The starting design was a 69-residue minibinder against an ester cyclase from Actinomycetota. Its three helices lay against one face of the target, and the loop between the second and third reached in among the target's strands. All structures and binding effects were computed, not measured.

Target: MSVERNKDTFRRYVEEVWKEEKLDIVDEVFAAKYLSHQSDGSVLERGPEDVKKFVEEYRSAFSDIEDIVEDMIGEDDKVVTRWTLRATHTGDFRGIPATGNRVHVTGIGIFRFSDGGKVVESWDSLDQLGMMRQLGAIPEPEGAGA

Starting design: MKEKVKKAREILLKLSLEEQEEAYEIILDAAYAYHEKYPNQTPQGDPPFGFMAALLFILKKEIEKRRAQ

Folding the sequences together gives this model.
Amino acid sequence: MSVERNKDTFRRYVEEVWKEEKLDIVDEVFAAKYLSHQSDGSVLERGPEDVKKFVEEYRSAFSDIEDIVEDMIGEDDKVVTRWTLRATHTGDFRGIPATGNRVHVTGIGIFRFSDGGKVVESWDSLDQLGMMRQLGAIPEPEGAGA
Amino acid sequence: MKEKVKKAREILLKLSLEEQEEAYEIILDAAYAYHEKYPNQTPQGDPPFGFMAALLFILKKEIEKRRAQ
């Protein structure tokens, strides 16, 4: 029961926040304080306002954002997603001015939910090197063309 | 991060073409080394990698522009 509620909550986040631009839904999905694990082993304490800034950053930099959940698996208090992001780079992104390039980026997220049904911990990974190559900031490897 | 990129741009644009080409290679090596150590980044970003990527973009565009003159 809580697994299906947690999966439904995450589906609301993808659909209502990312597709329908209802930023207020972030407050219903994420706890006031949640632990965001970084790839370097550090852990940041974040809240819904950090998630809203993250969403706004992507929407200001990219148009036609498609956040596609390829798989969603739930067990105990965790939901795991495998996702694909497609978008067009039409604004400044972290200091890289608009290129007009289309991006196709994949990733995996693991989200732990409280008994109250909100995200309290996250582990995320995306292909950032691939993303920066598609933006033209990092060159393609030998033999890839151009 | 945008403020730091803008300041770095001012400095990088004052370099000679040869210096810009050298800086590009140095920063690219650093970006690959960073990625090798921390290959999976969060969607919310990793400021050191993002910063290096932005500087590489700036240098690439300026080098291409100057070579086309």

Binder Q41 paired backbone to backbone with target L126, and the third helix covered a largely nonpolar patch including target I96, P97, L129 and M132.

## Variant 1

Loop residue P43 rested on target F54, W83, D124 and L126, while L56 in the third helix grazed target A137 and I138. The replacements were P to I at position 43 and L to F at position 56. The predicted effect was strongly negative. Both new side chains found nonpolar partners, so the contacts did not explain the loss.

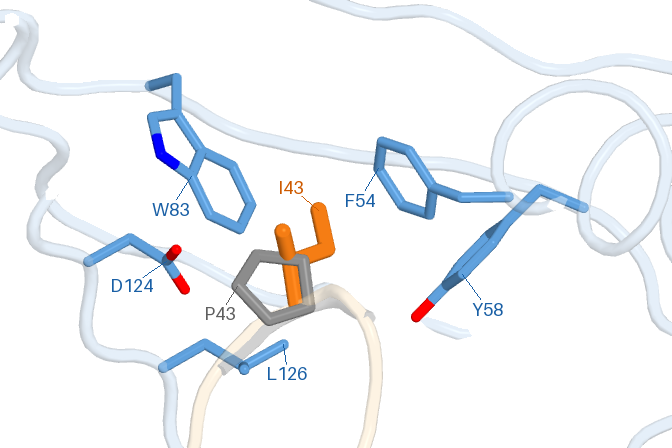
P to I at position 43 near target F54 and W83, with old side chains gray, new ones orange and target residues blue. These views use one predicted model apiece and draw its polar contacts as dashes; the text goes by what most predictions agree on, which may be fewer bonds.

## Variant 2

This variant combined P to A at position 43 with Q to M at position 44, where glutamine hydrogen-bonded to target Y34 and R46. The predicted effect was positive, and the pair entered the baseline. A43 gained a backbone hydrogen bond to target D124, and M44 lay against target R46, V51 and F54. A flexible nonpolar chain may have suited that greasy surface, although neither replacement was tested alone.

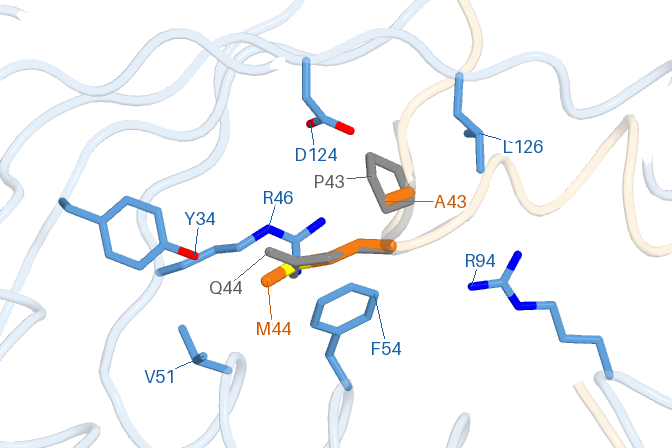
P to A at position 43 and Q to M at position 44, beside target R46, V51 and F54.

## Variant 3

Binder Y24 and L56 only brushed target residues 137 to 139. Changing Y to H at position 24 and L to F at position 56 had a sharply negative predicted effect. No reliable pose emerged. Both variants containing F56 fared badly, but neither isolated it.

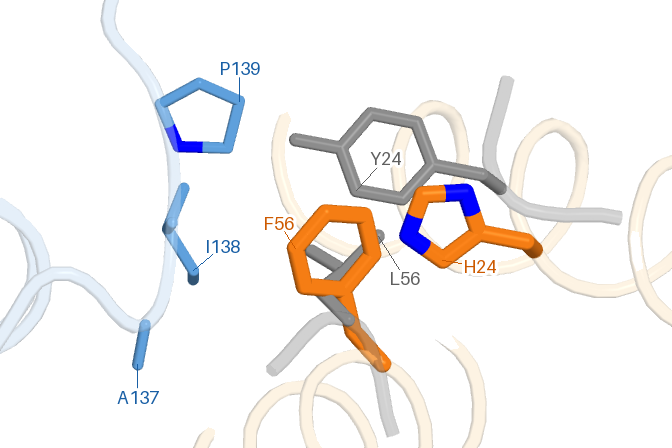
Y to H at position 24 and L to F at position 56, with target A137, I138 and P139.

## Variant 4

The replacements were Q to F at position 41, which leaned on target Q128, and M to L at position 44, which touched target R46, V51 and F54. A large negative effect was predicted. L44 fell short of V51, and binder A43 lost backbone hydrogen bonds, suggesting a less well seated loop.

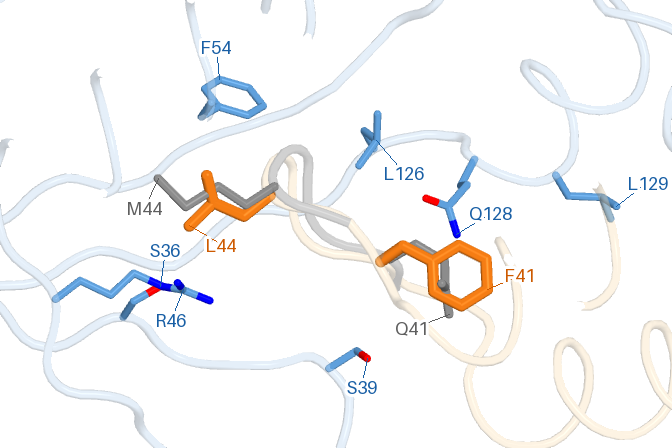
Q to F at position 41 and M to L at position 44, near target Q128, R46 and F54.

## Variant 5

Binder T42 sat against target Q38 and D124, and K60 hydrogen-bonded to the backbone of target G136. With T to R at position 42 and K to T at position 60, the predicted effect was strongly negative. R42 brought its positive charge near target R46, and the shorter T60 lost the bond. Either could have contributed.

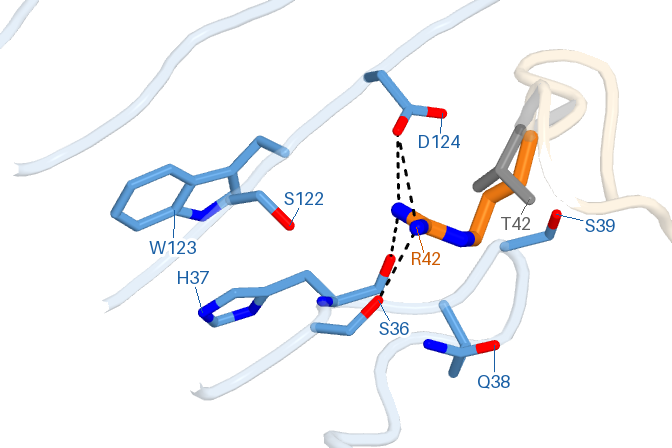
T to R at position 42, near target H37, Q38 and D124.

## Variant 6

In the third helix, G50 scarcely reached target R94, while F57 covered target I96, P97, T99, G136 and A137. The replacements were G to V at position 50 and F to Y at position 57. Their predicted effect was positive, and both were retained. V50 met target R94 and Q128, plausibly filling space that glycine had left empty, while Y57 kept most of the ring's contacts.

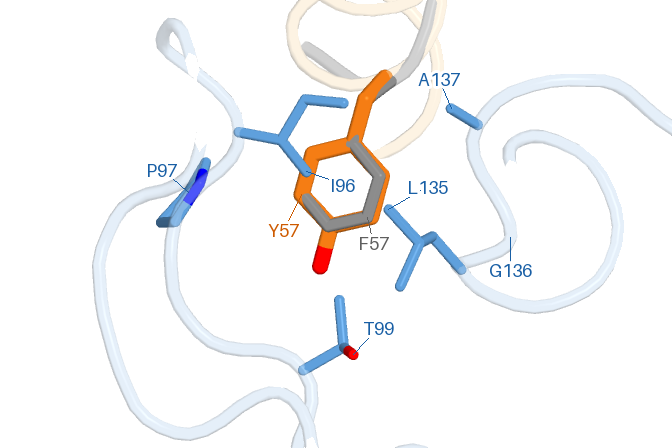
F to Y at position 57, against target I96, P97 and T99.

## Variant 7

This variant carried A to I at position 43, next to target F54 and L126, and A to E at position 54, next to target I96. The prediction was strongly negative. I43 reached target W83, but E54 found no stable partner and the first helix lost contacts. A carboxylate probably suited this nonpolar site poorly.

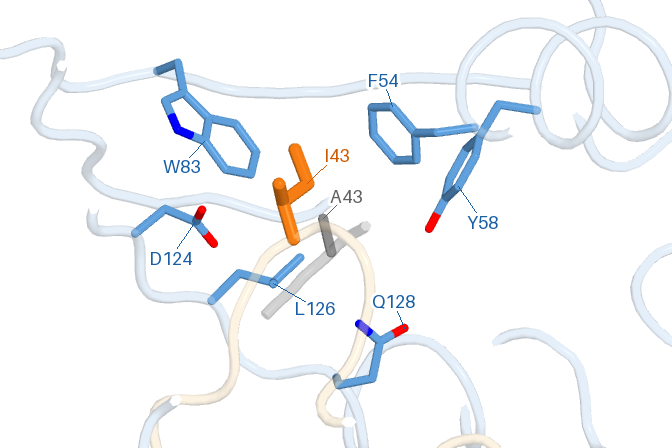
A to I at position 43, among target F54, W83 and L126.

## Variant 8

Q to G at position 41 removed the side chain touching target Q128, and A to P at position 43 restored proline beside target F54. The predicted effect was negative. Backbone pairing with target L126 survived, but binder positions 41, 42 and 50 lost contacts with Q128, which may have loosened the loop.

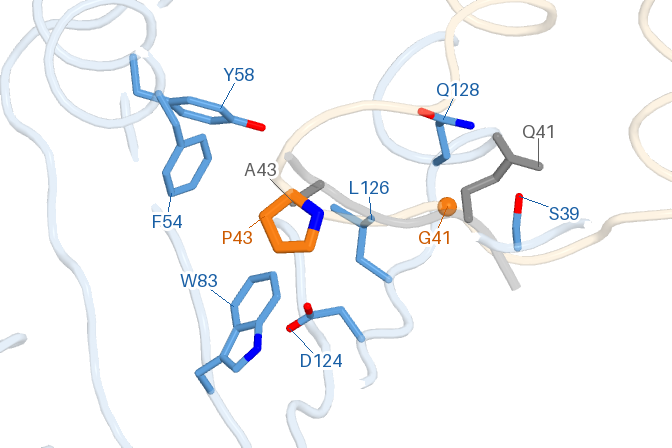
Q to G at position 41 and A to P at position 43, near target L126 and Q128.

## Variant 9

Binder F49 lay on target Q128, L129, M132 and I138, and A54 on target I96. F to Y at position 49, with A to V at position 54, gave a large negative predicted effect. Y49 lost M132, V54 made only glancing contact, and first-helix contacts disappeared again. The added hydroxyl or the added bulk may have been responsible.

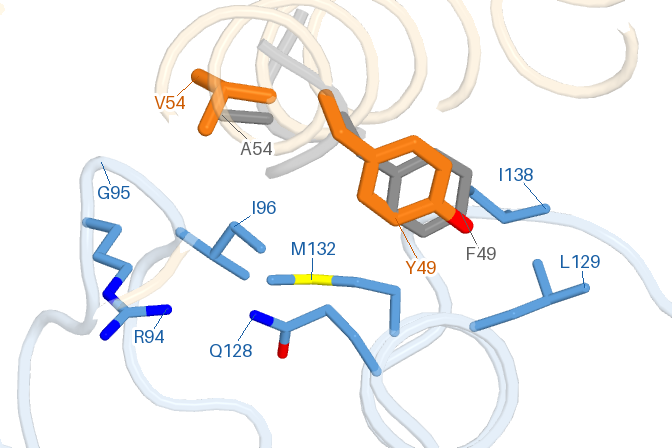
F to Y at position 49 and A to V at position 54, near target M132 and I96.

## Variant 10

The sole replacement was E to D at position 36, a second-helix site without steady target contact. The predicted effect was positive, and D36 joined the baseline. It made no steady contact either, but binder T42 gained hydrogen bonds to target S39, and V50 reached target M132. Any benefit was presumably indirect, perhaps through the positioning of the loop.

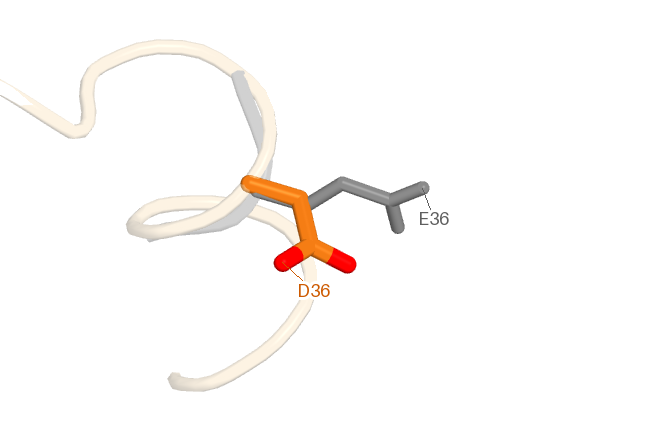
E to D at position 36, with no target residue close enough to draw.

## Variant 11

Q to G at position 41, beside target Q128, was paired with A to L at position 43, beside target F54 and L126. A negative effect was predicted. L43 reached target Y58 and W83, but binder T42 lost its hydrogen bonds to target S39 and Q128. The extra packing apparently did not compensate.

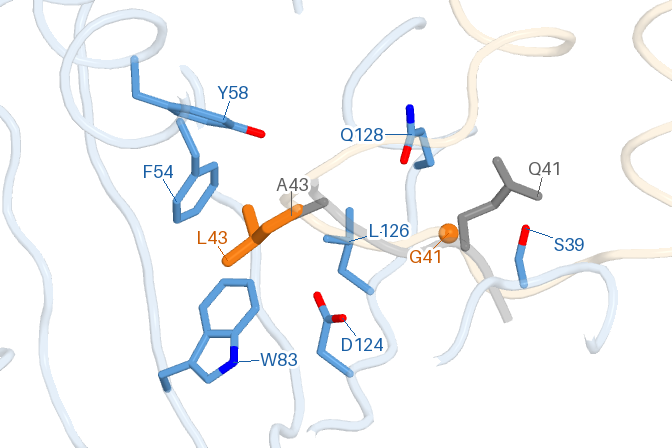
Q to G at position 41 and A to L at position 43, near target Q128, Y58 and W83.

## Variant 12

A to R at position 54 altered only the small residue touching target I96. The predicted effect was strongly negative. R54 hydrogen-bonded to the backbone of target R94, yet binder M1, K2 and V5 lost their contacts with that same target loop. As E54 and V54 had accompanied the same losses, this site probably had little room beyond alanine.

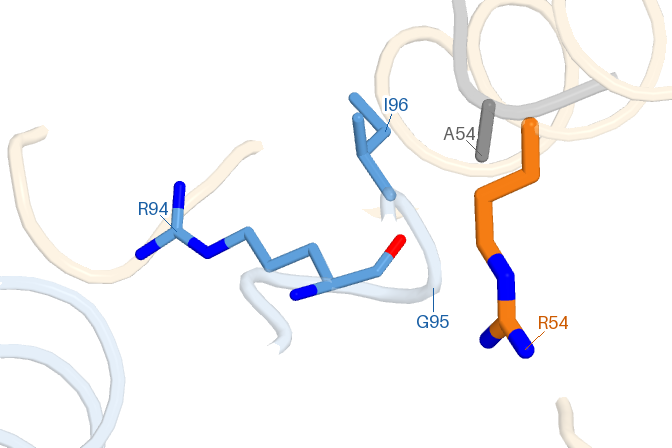
A to R at position 54, beside target R94, G95 and I96.

## Variant 13

Binder Q41 touched target Q128, and T42 hydrogen-bonded to target S39 and Q128. The replacements were Q to W at position 41 and T to H at position 42. The predicted effect was large and negative. W41 reached target F93, M131 and M132, and H42 bonded to target H37 and D124. However, the threonine's bonds vanished and binder A43 left target L126, suggesting that the rings displaced the loop.

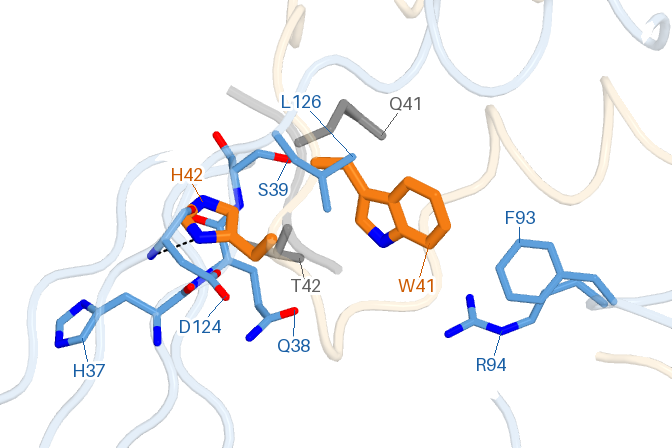
Q to W at position 41 and T to H at position 42, near target F93, H37 and D124.

## Variant 14

In the second helix, L28 rested on target P139 and H35 on target L129. For L to A at position 28 with H to K at position 35, the prediction was sharply negative. Both contacts persisted, but binder N40 lost its bond to target S125, so the disturbance may have spread into the loop.

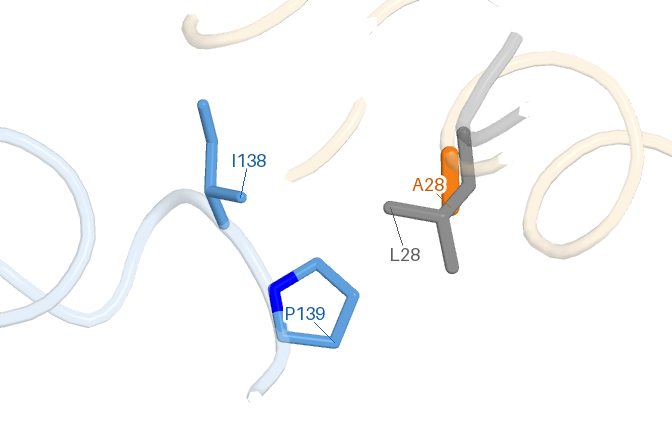
L to A at position 28, near target I138 and P139.

## Variant 15

G to L at position 45 added a side chain where the loop skimmed target R46 and R94. The predicted effect was strongly negative. L45 nestled among target F93, L126, Q128 and M131, while binder N40 and T42 lost hydrogen bonds. The loop's shape may have depended on the backbone freedom of glycine.

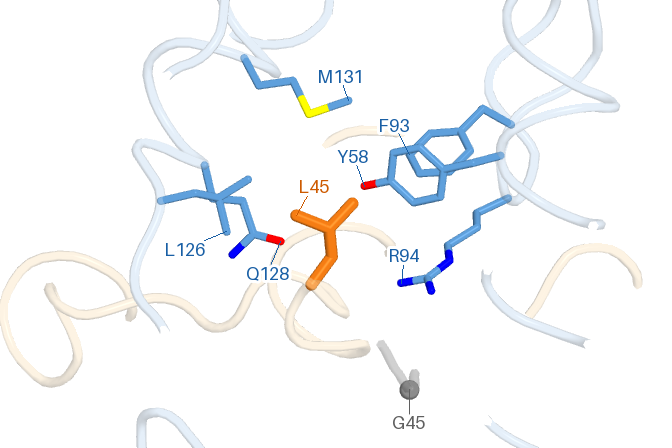
G to L at position 45 near target F93, L126 and M131, with the old binder laid onto the new pose.

## Variant 16

This variant had H to F at position 35, on target L129, and Y to F at position 57, on target I96, P97, T99 and A137. The predicted effect was essentially neutral, and the baseline stood. Both rings kept their partners, suggesting that the tyrosine hydroxyl mattered little.

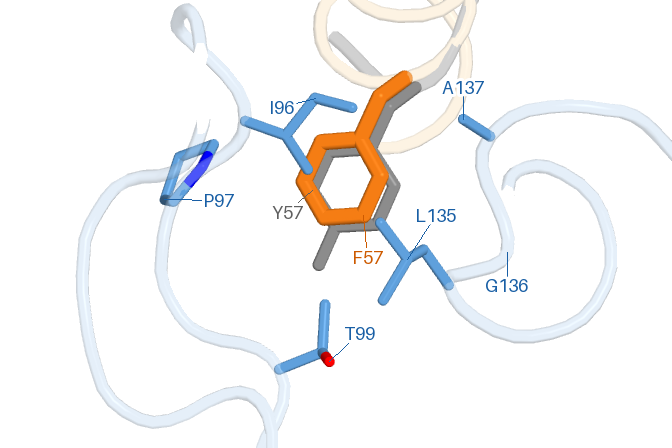
Y to F at position 57, against target I96, P97 and T99.

## Variant 17

Binder Y34 only grazed target S39 and D40. Y to N at position 34 made no appreciable predicted difference and was not kept. N34 had no steady contact, consistent with a peripheral site.

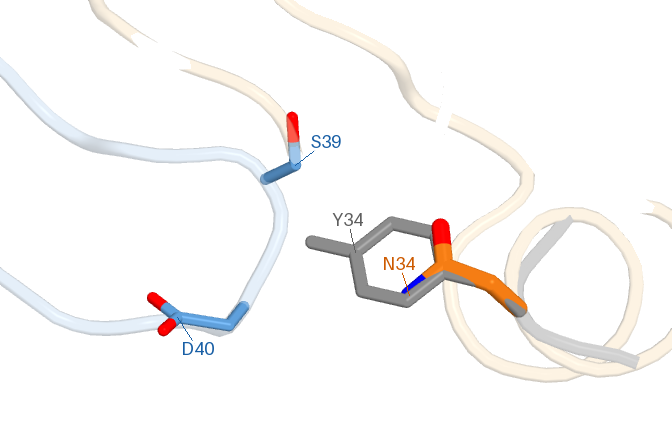
Y to N at position 34, near target S39 and D40.

## Variant 18

The replacements were K to N at position 2, which touched target D92, and Q to S at position 41, which touched target Q128. Together they had a negative predicted effect. N2 hydrogen-bonded to target D92 and G95, and S41 kept the glutamine's partners. Binder T42 lost its bonds to target S39, a possible cause.

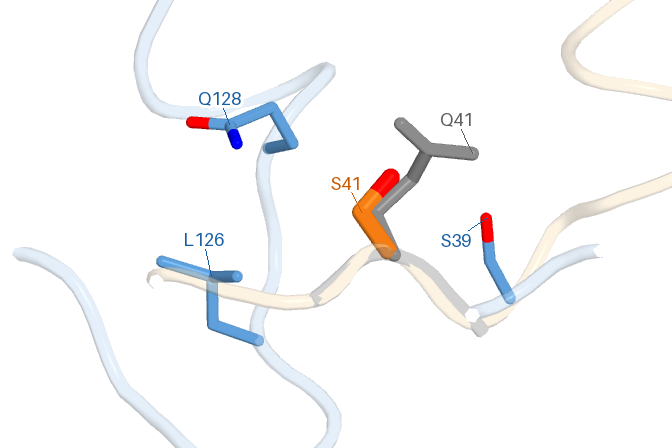
Q to S at position 41, near target L126 and Q128.

## Variant 19

Binder N40 hydrogen-bonded to target S125, and Y57 covered the patch around target P97. N to Y at position 40, with Y to S at position 57, produced a strongly negative predicted effect. Y40 lost the S125 bond, and S57 retained only target A137, probably being too small and polar to cover the patch.

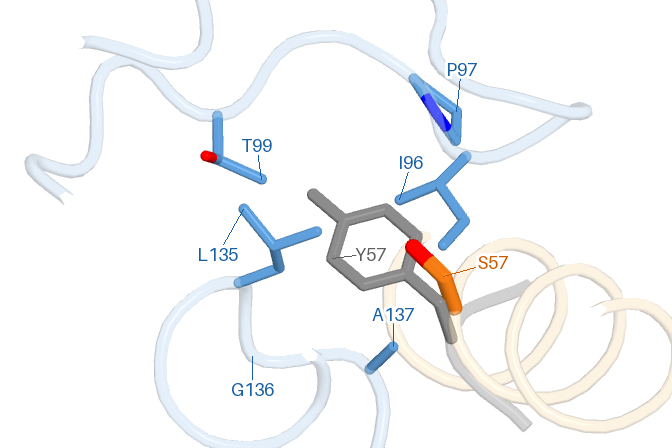
Y to S at position 57, near target I96, P97 and A137.

## The resulting design

The best design was that of variant 10, carrying D36, A43, M44, V50 and Y57. Its interface was modelled with confidence, and its predicted binding was far better than that of the start.

Final design: MKEKVKKAREILLKLSLEEQEEAYEIILDAAYAYHDKYPNQTAMGDPPFVFMAALLYILKKEIEKRRAQ

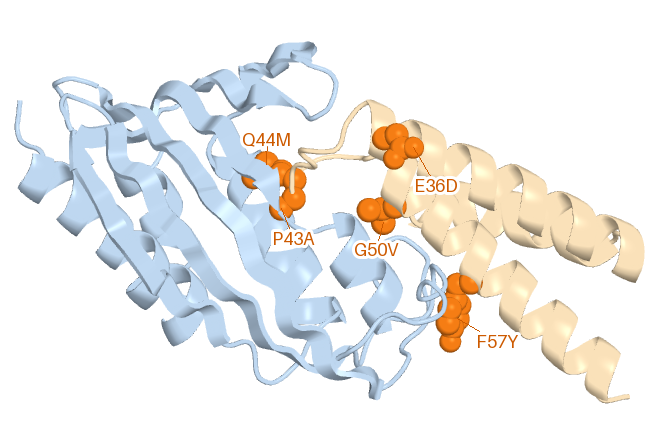
The final complex, with the target pale blue, the binder pale orange and side chains that differ from the start as orange spheres.

The predictions favored a binder loop held by hydrogen bonds: N40 to target S125, Q41 to the backbone of target L126, and T42 to target S39. They also favored a small residue at position 43, methionine at 44 against target V51 and F54, and glycine at 45. Along the third helix they favored nonpolar coverage, with F49 and V50 over target Q128 and M132, alanine at 54, and an aromatic ring at 57 over target I96 and P97. Many of these preferences rested on paired replacements and were therefore tentative. The changes to avoid were bulk at positions 45 and 54 and, less certainly, large residues at 41 to 43, since new contacts there tended to come at the cost of existing ones.